Residue edits in a helical minibinder against a Pseudomonas helix-turn-helix protein

Target, a Pseudomonas helix-turn-helix protein or one domain of it: MNEFFPIECADSLHAIGALVKSRRLQNRQRQKDLAASLTISERTVRKIEAGDPSVELRSFMLVLWQLGLTQEVFQSRQQIEASSLASVQAPRKARVRLAGAKGDF

Starting binder, 83 residues in three helices: GDEEVREMISSLKDQAYEKVSKADSLEQALSYVLGHKMILKAFAAVAYGNGLYEKFREAFEDTFEALNELEKEVKEMIKEANQ

This is the structural model for those sequences.
Amino acid sequence: MNEFFPIECADSLHAIGALVKSRRLQNRQRQKDLAASLTISERTVRKIEAGDPSVELRSFMLVLWQLGLTQEVFQSRQQIEASSLASVQAPRKARVRLAGAKGDF
Amino acid sequence: GDEEVREMISSLKDQAYEKVSKADSLEQALSYVLGHKMILKAFAAVAYGNGLYEKFREAFEDTFEALNELEKEVKEMIKEANQ
């Protein structure tokens, strides 16, 4: 129920930190390169990647925006998963699911 | 500024609506909603850690409410598709 409870949000923050690191590495950036591009400290980048809630809020938001995570979260994971499934069975699985064949009333 | 932060928070619901409307499947649509909720929860955690959650409470609550309703709608569509 309580979506605003800080403990539950901490898990999401750690997950987002991991995505920040992954996207930075995809872009071939060192932490100091990302920090310089936004005029923030390298320590701030490390805190973000660690999921540390003490990081300055606007800096956190800017990093996510710079890396495109606010608009493309999970898109590359979904594209990778869809590509693997498409080479194997993805259209069939999607069709079965959409058909609602289990109608389990 | 503060208005920029409020706009960044609020924009997550608009982005989620757009992604859901263009999704290739109901499963992808749900994944988009859950992903935007994850980002919003991360924003809330940092806002709380900075003592700023109350300042942006209305933006957070409105955005969570919109995403929760969107999630409910997509889950109902999935349930109906499985009937």

The site is largely hydrophobic. Binder helix 2 lies against target Leu13, Ile16, Val55, Leu57 and Phe60 and reaches the exposed backbone of the loop around Pro53. Binder helix 1 meets target Arg58 and Met61, and helix 3 meets target Phe4 and Leu57. All structures, gains, losses and neutral effects here are computational estimates, not measurements. Each candidate is made by editing the best binder so far, called the template, and is compared with it.

1. If I39N goes ahead, the template is predicted to be by far the better binder. Binder Ile39, on helix 2, rests against target Thr70 and Val73, whereas the candidate has no reliable placement on the target. Asparagine probably puts a polar amide where a hydrocarbon side chain is needed. The starting design remains the template.

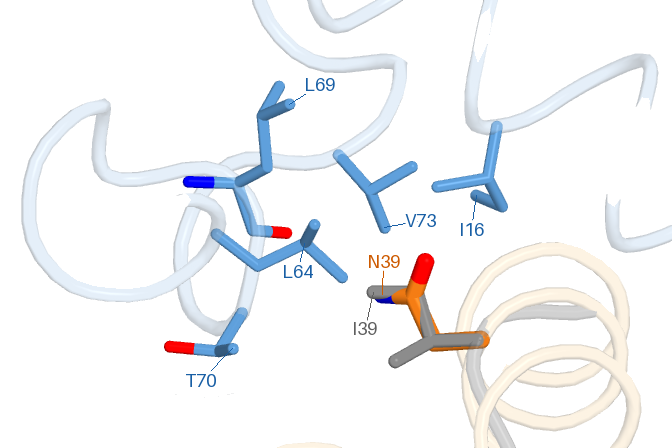
I39N overlaid on the template pose near target Thr70 and Val73, with the old side chain gray, the new one orange and target residues blue. The close-ups each come from a single predicted structure, whose polar contacts are dashed; the text counts only contacts that most of the models share.

2. Computationally, the candidate carrying A47K binds much less favorably than the template. Binder Ala47, on helix 2, only grazes target Leu57, and no dependable complex emerges with lysine. Slight contact need not mean spare room: a long, charged side chain may be hard to accommodate beside this leucine. The edit is dropped.

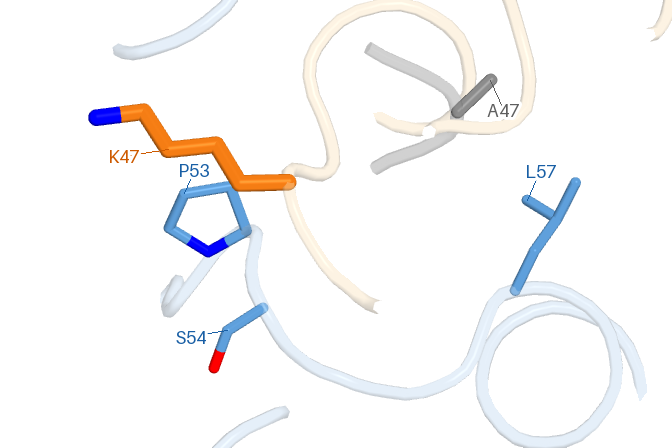
A47K overlaid on the template pose near target Pro53, Ser54 and Leu57.

3. Predicted affinity after F43Y is improved. Binder Phe43, on helix 2, contacts target Phe60, Met61 and Leu64. Tyrosine keeps Phe60 and Met61, and the binder shifts so that its Tyr53 meets target Phe5. The ring appears to preserve the main hydrophobic packing, but no hydrogen bond to the target explains a benefit from the hydroxyl. This candidate becomes the template.

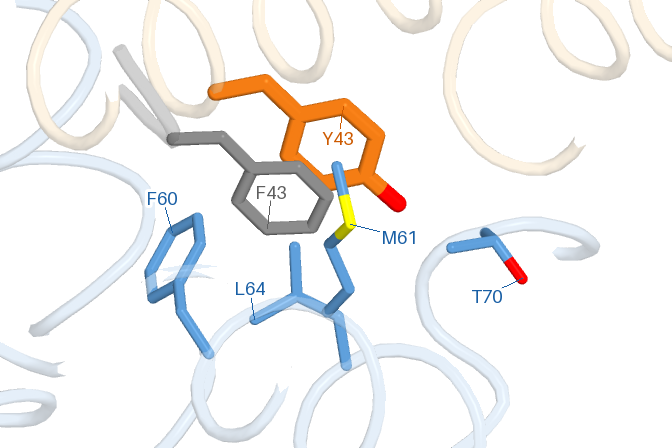
F43Y with target Phe60, Met61, Leu64 and Thr70.

4. The edits reported next are E4R and Q15F, and modelled binding improves. Both lie on helix 1. Binder Glu4 forms a salt bridge with target Arg58, while Arg4 has no lasting partner. Binder Gln15 scarcely reaches target Thr70 and Gln71, while Phe15 packs against both. As the pose adjusts, binder Val5 gains target Arg58 and binder Tyr53 loses target Phe5. The added ring surface may outweigh the lost bridge, although the pair does not separate the contributions. Both edits are carried forward.

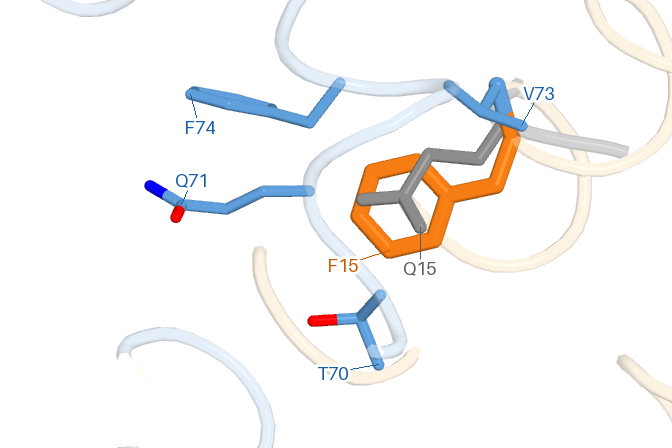
Q15F near target Thr70, Gln71, Val73 and Phe74, with the earlier binder overlaid on the new pose.

5. If V46W is tested, it is expected to come out far behind the template. Binder Val46, on helix 2, sits among target Leu13, Val55, Leu57 and Phe60. With tryptophan, the binder cannot be positioned with confidence. The indole suits the hydrophobic character of this pocket but is probably much too large for it. Val46 stays.

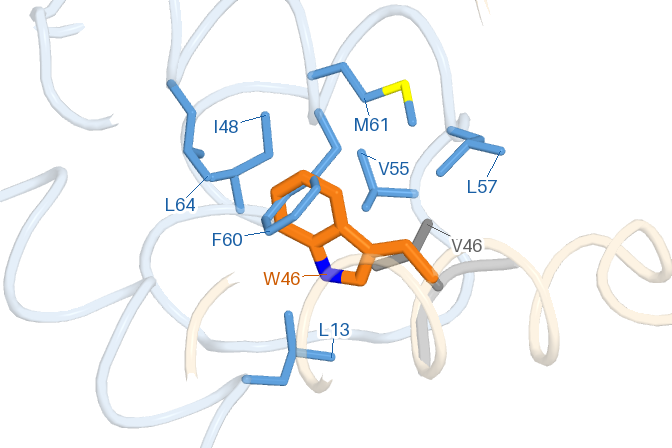
V46W overlaid on the template pose among target Leu13, Val55, Leu57 and Phe60.

6. If F15L and A45S go ahead together, the template is predicted to remain the better binder. Binder Leu15 still meets target Thr70 and Gln71. On helix 2, binder Ala45 contacts target Phe5, Cys9 and Leu13, and serine retains only Cys9 and Leu13. Binder Tyr48 also loses Phe5, while binder Leu26 gains target Val96. A hydroxyl may be unwelcome in this nonpolar patch, but this candidate alone cannot assign the loss. Neither edit is kept.

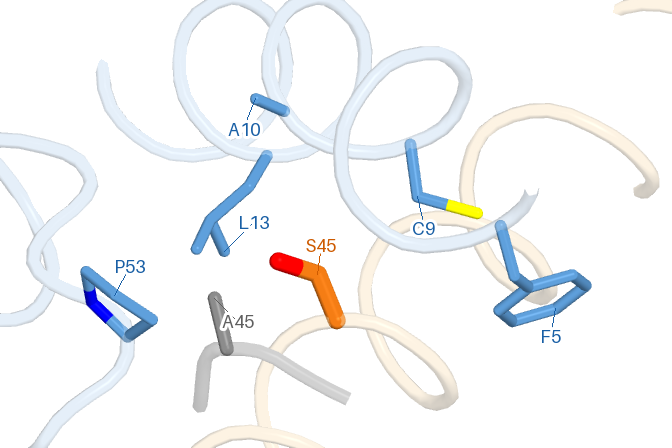
A45S with target Phe5, Cys9 and Leu13.

7. Computationally, the candidate carrying G49L binds less favorably than the template. Binder Gly49, late in helix 2, only brushes target Pro53. Leucine makes fuller contact with that proline, as does binder Val46. However, the binder moves, its Ile9 losing target Met61 and its Lys41 losing target Cys9 and Ser12. The extra bulk seems to gain local packing at the expense of the wider fit. Gly49 is retained.

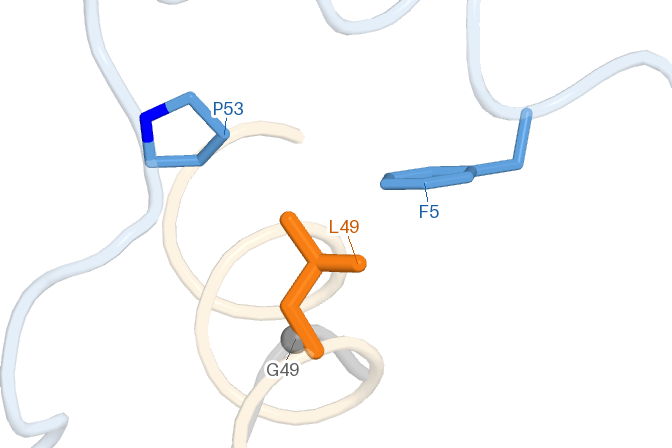
G49L near target Phe5 and Pro53, with the template overlaid on the candidate's pose.

8. Predicted affinity after M8V is essentially unchanged. Methionine and valine at this helix 1 position both contact target Met61, although the pose moves. A shorter hydrophobic side chain appears sufficient here. With no clear gain, the template keeps Met8.

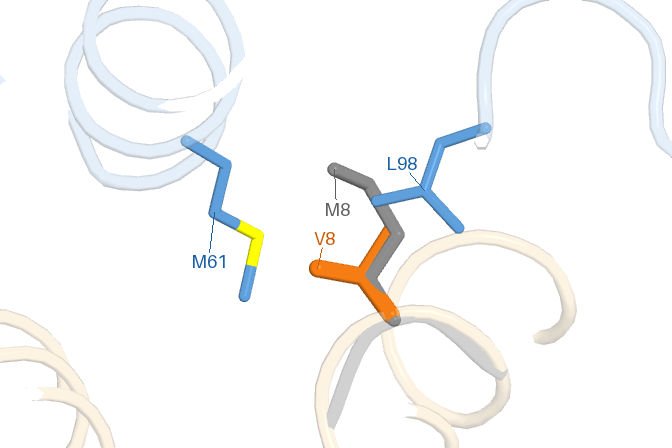
M8V near target Met61 and Leu98, with the template overlaid on the candidate's pose.

9. The edit reported here is F15L alone, and modelled binding roughly holds. In a shifted pose, binder Leu15 keeps target Thr70 but gives up Gln71, so an aromatic ring seems dispensable. This points to A45S, alone or in combination with F15L, as the likely source of the loss in candidate 6. The template keeps Phe15.

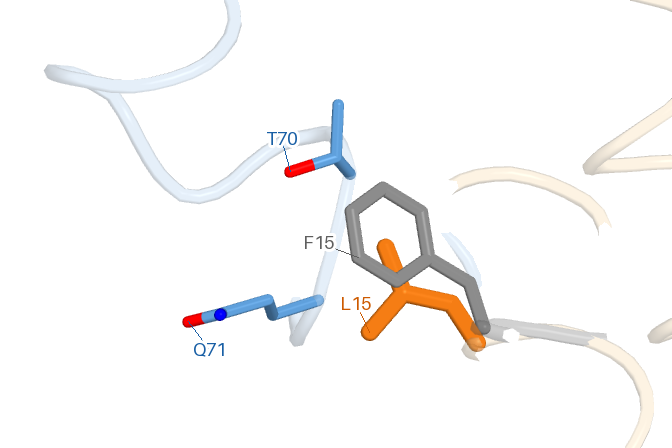
F15L near target Thr70 and Gln71, with the template overlaid on the candidate's pose.

10. If L12M and Y43H are tested together, they are expected to fall far behind the template. Binder Leu12, on helix 1, contacts target Thr70, and binder Tyr43 lies against target Phe60 and Met61. The candidate yields no trustworthy complex. The smaller, more polar histidine may cover this hydrophobic surface poorly, but a contribution from Met12 cannot be excluded. Both edits are dropped.

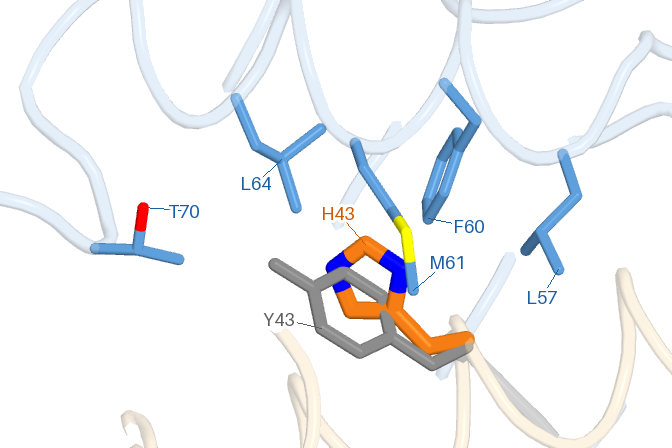
Y43H overlaid on the template pose near target Phe60, Met61 and Leu64.

11. If V5D and N50K go ahead, the template is predicted to be much the stronger binder. On helix 1, binder Val5 lies against target Arg58 and Met61, and aspartate keeps Met61 while forming a salt bridge with Arg58. At the end of helix 2, binder Asn50 hydrogen-bonds to the backbone of target Pro53, Val55 and Leu57, whereas lysine merely rests along Ser54, Val55 and Glu56. The altered pose brings binder Arg4 near the like charge of target Arg58, and separates binder Ile9 from target Met61 and binder Leu52 from target Leu57. The lost hydrogen bonds are a plausible cause, though neither edit is isolated. The template stands.

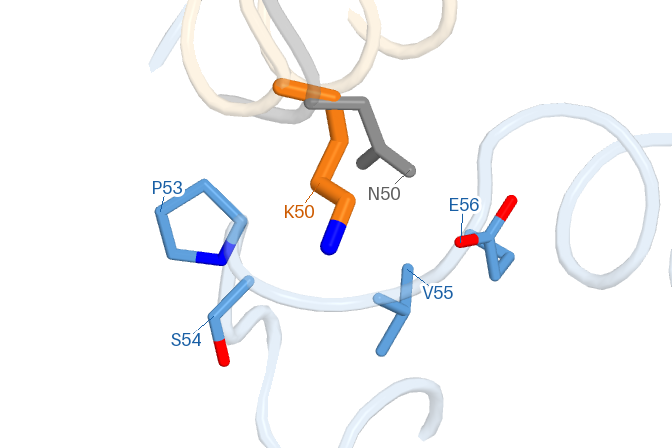
N50K near target Pro53, Ser54, Val55 and Glu56, with the template overlaid on the candidate's pose.

12. Computationally, the candidate carrying N50H binds less favorably than the template. Histidine contacts target Ser54 and Val55 and hydrogen-bonds to their backbone, but lacks the bonds from asparagine to Pro53 and Leu57. The binder shifts, and its Leu52 and Phe56 leave target Leu57. Hydrogen bonding alone appears insufficient, and the compact amide probably matches the geometry of this loop better. Asn50 stays.

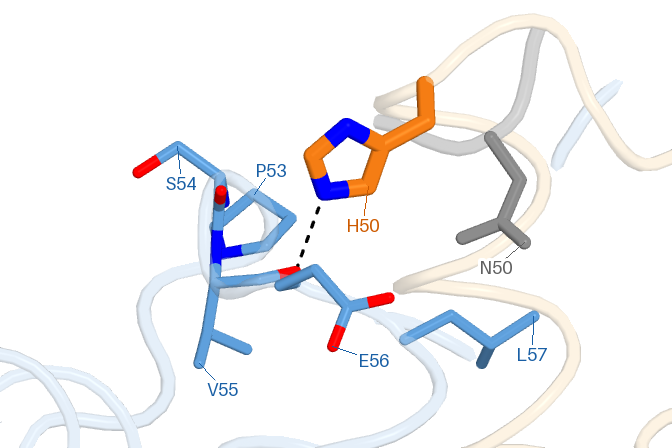
N50H with the target segment from Pro53 to Leu57.

13. Predicted affinity after R4E and F15K is reduced. Binder Glu4 restores the salt bridge with target Arg58, but binder Lys15 only skims target Thr70, where phenylalanine covers Thr70 and Gln71. In the changed pose, binder Leu26 gains target Val96 and binder Tyr48 loses target Phe5. Together with candidates 4 and 9, this suggests that hydrophobic packing at position 15 matters more than the bridge, although position 4 is not varied alone. Neither edit is adopted.

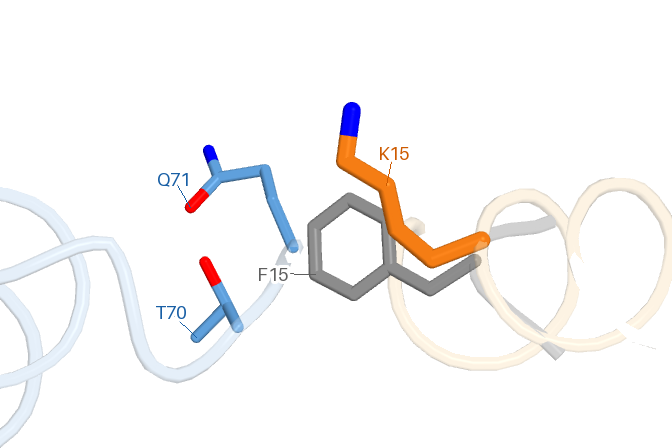
F15K near target Thr70 and Gln71, with the template overlaid on the candidate's pose.

14. The edit reported next is V46I, and modelled binding worsens. Isoleucine contacts target Leu13, Val55, Leu57 and Phe60 just as valine does, but the pose moves and binder Leu52 loses target Leu57. Read alongside the larger loss with tryptophan, this suggests a pocket that valine already fills, where even an extra carbon displaces the binder. Val46 is retained.

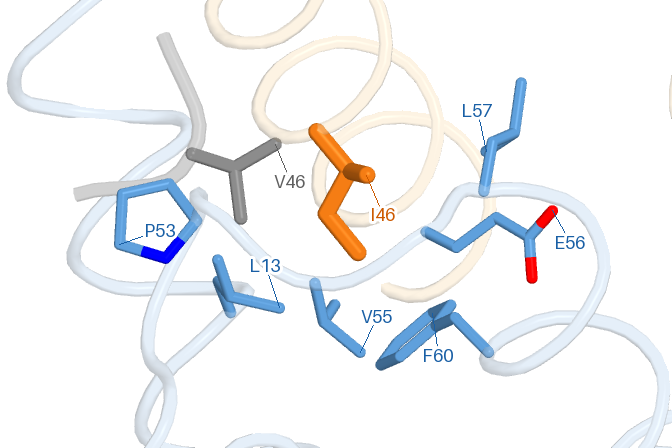
V46I with target Leu13, Val55, Leu57 and Phe60.

15. If A42M is tested, it is expected to come out far behind the template. Binder Ala42, on helix 2, nestles against target Leu13, Ile16 and Phe60, and methionine leaves the binder without a convincing bound position. The helix probably approaches the target so closely here that little more than a methyl group fits. The edit is dropped.

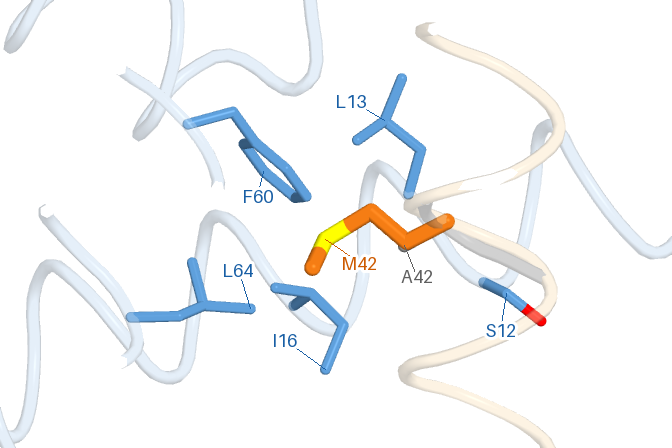
A42M overlaid on the template pose near target Leu13, Ile16 and Phe60.

16. If Q28E goes ahead, the template is predicted to be outperformed as a binder. Binder Gln28, early in helix 2, has no persistent target contact, whereas glutamate forms a salt bridge with target Arg77. The pose adjusts, and binder Ser31 meets target Ile80. Glutamate is close to glutamine in size, so the gain probably reflects complementary charge outside the hydrophobic center. The edit is carried forward.

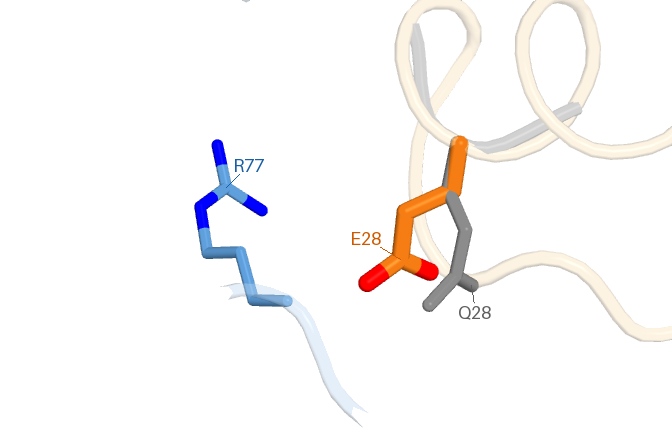
Q28E near target Arg77, with the earlier binder overlaid on the new pose.

The best design overall is candidate 16, which carries E4R, Q15F, Q28E and F43Y. It is predicted to bind far better than the starting design, and its interface is modelled with confidence.

Final binder: GDERVREMISSLKDFAYEKVSKADSLEEALSYVLGHKMILKAYAAVAYGNGLYEKFREAFEDTFEALNELEKEVKEMIKEANQ

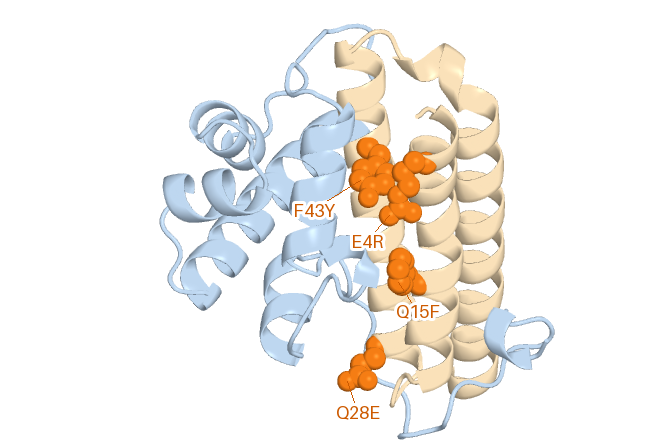
The final complex, with the target pale blue, the binder pale orange and the side chains that differ from the start as orange spheres.

The predictions favor a binder whose helix 2 fits closely against the hydrophobic surface around target Leu13, Ile16, Leu57 and Phe60. On the binder, this means alanine at 42 and 47, probably alanine at 45, valine at 46 and glycine at 49. Hydrophobic Ile39 suits target Val73, Tyr43 is preferred to phenylalanine against target Phe60 and Met61, and Asn50 supplies hydrogen bonds to the target's loop backbone.

Away from this center, the predictions favor an acidic residue at binder position 28, opposite target Arg77. Helix 1 allows some choice among hydrophobic side chains, with phenylalanine or leucine at 15 and methionine or valine at 8. The predictions disfavor added bulk at binder positions 42, 46 and 49, a polar amide at 39, lysine at 47 and replacement of Asn50. Less certainly, because they occur only in paired edits, they also disfavor Lys15, His43 and Ser45. A salt bridge to target Arg58 is not expected to rescue a design that gives up hydrophobic packing or backbone hydrogen bonds elsewhere.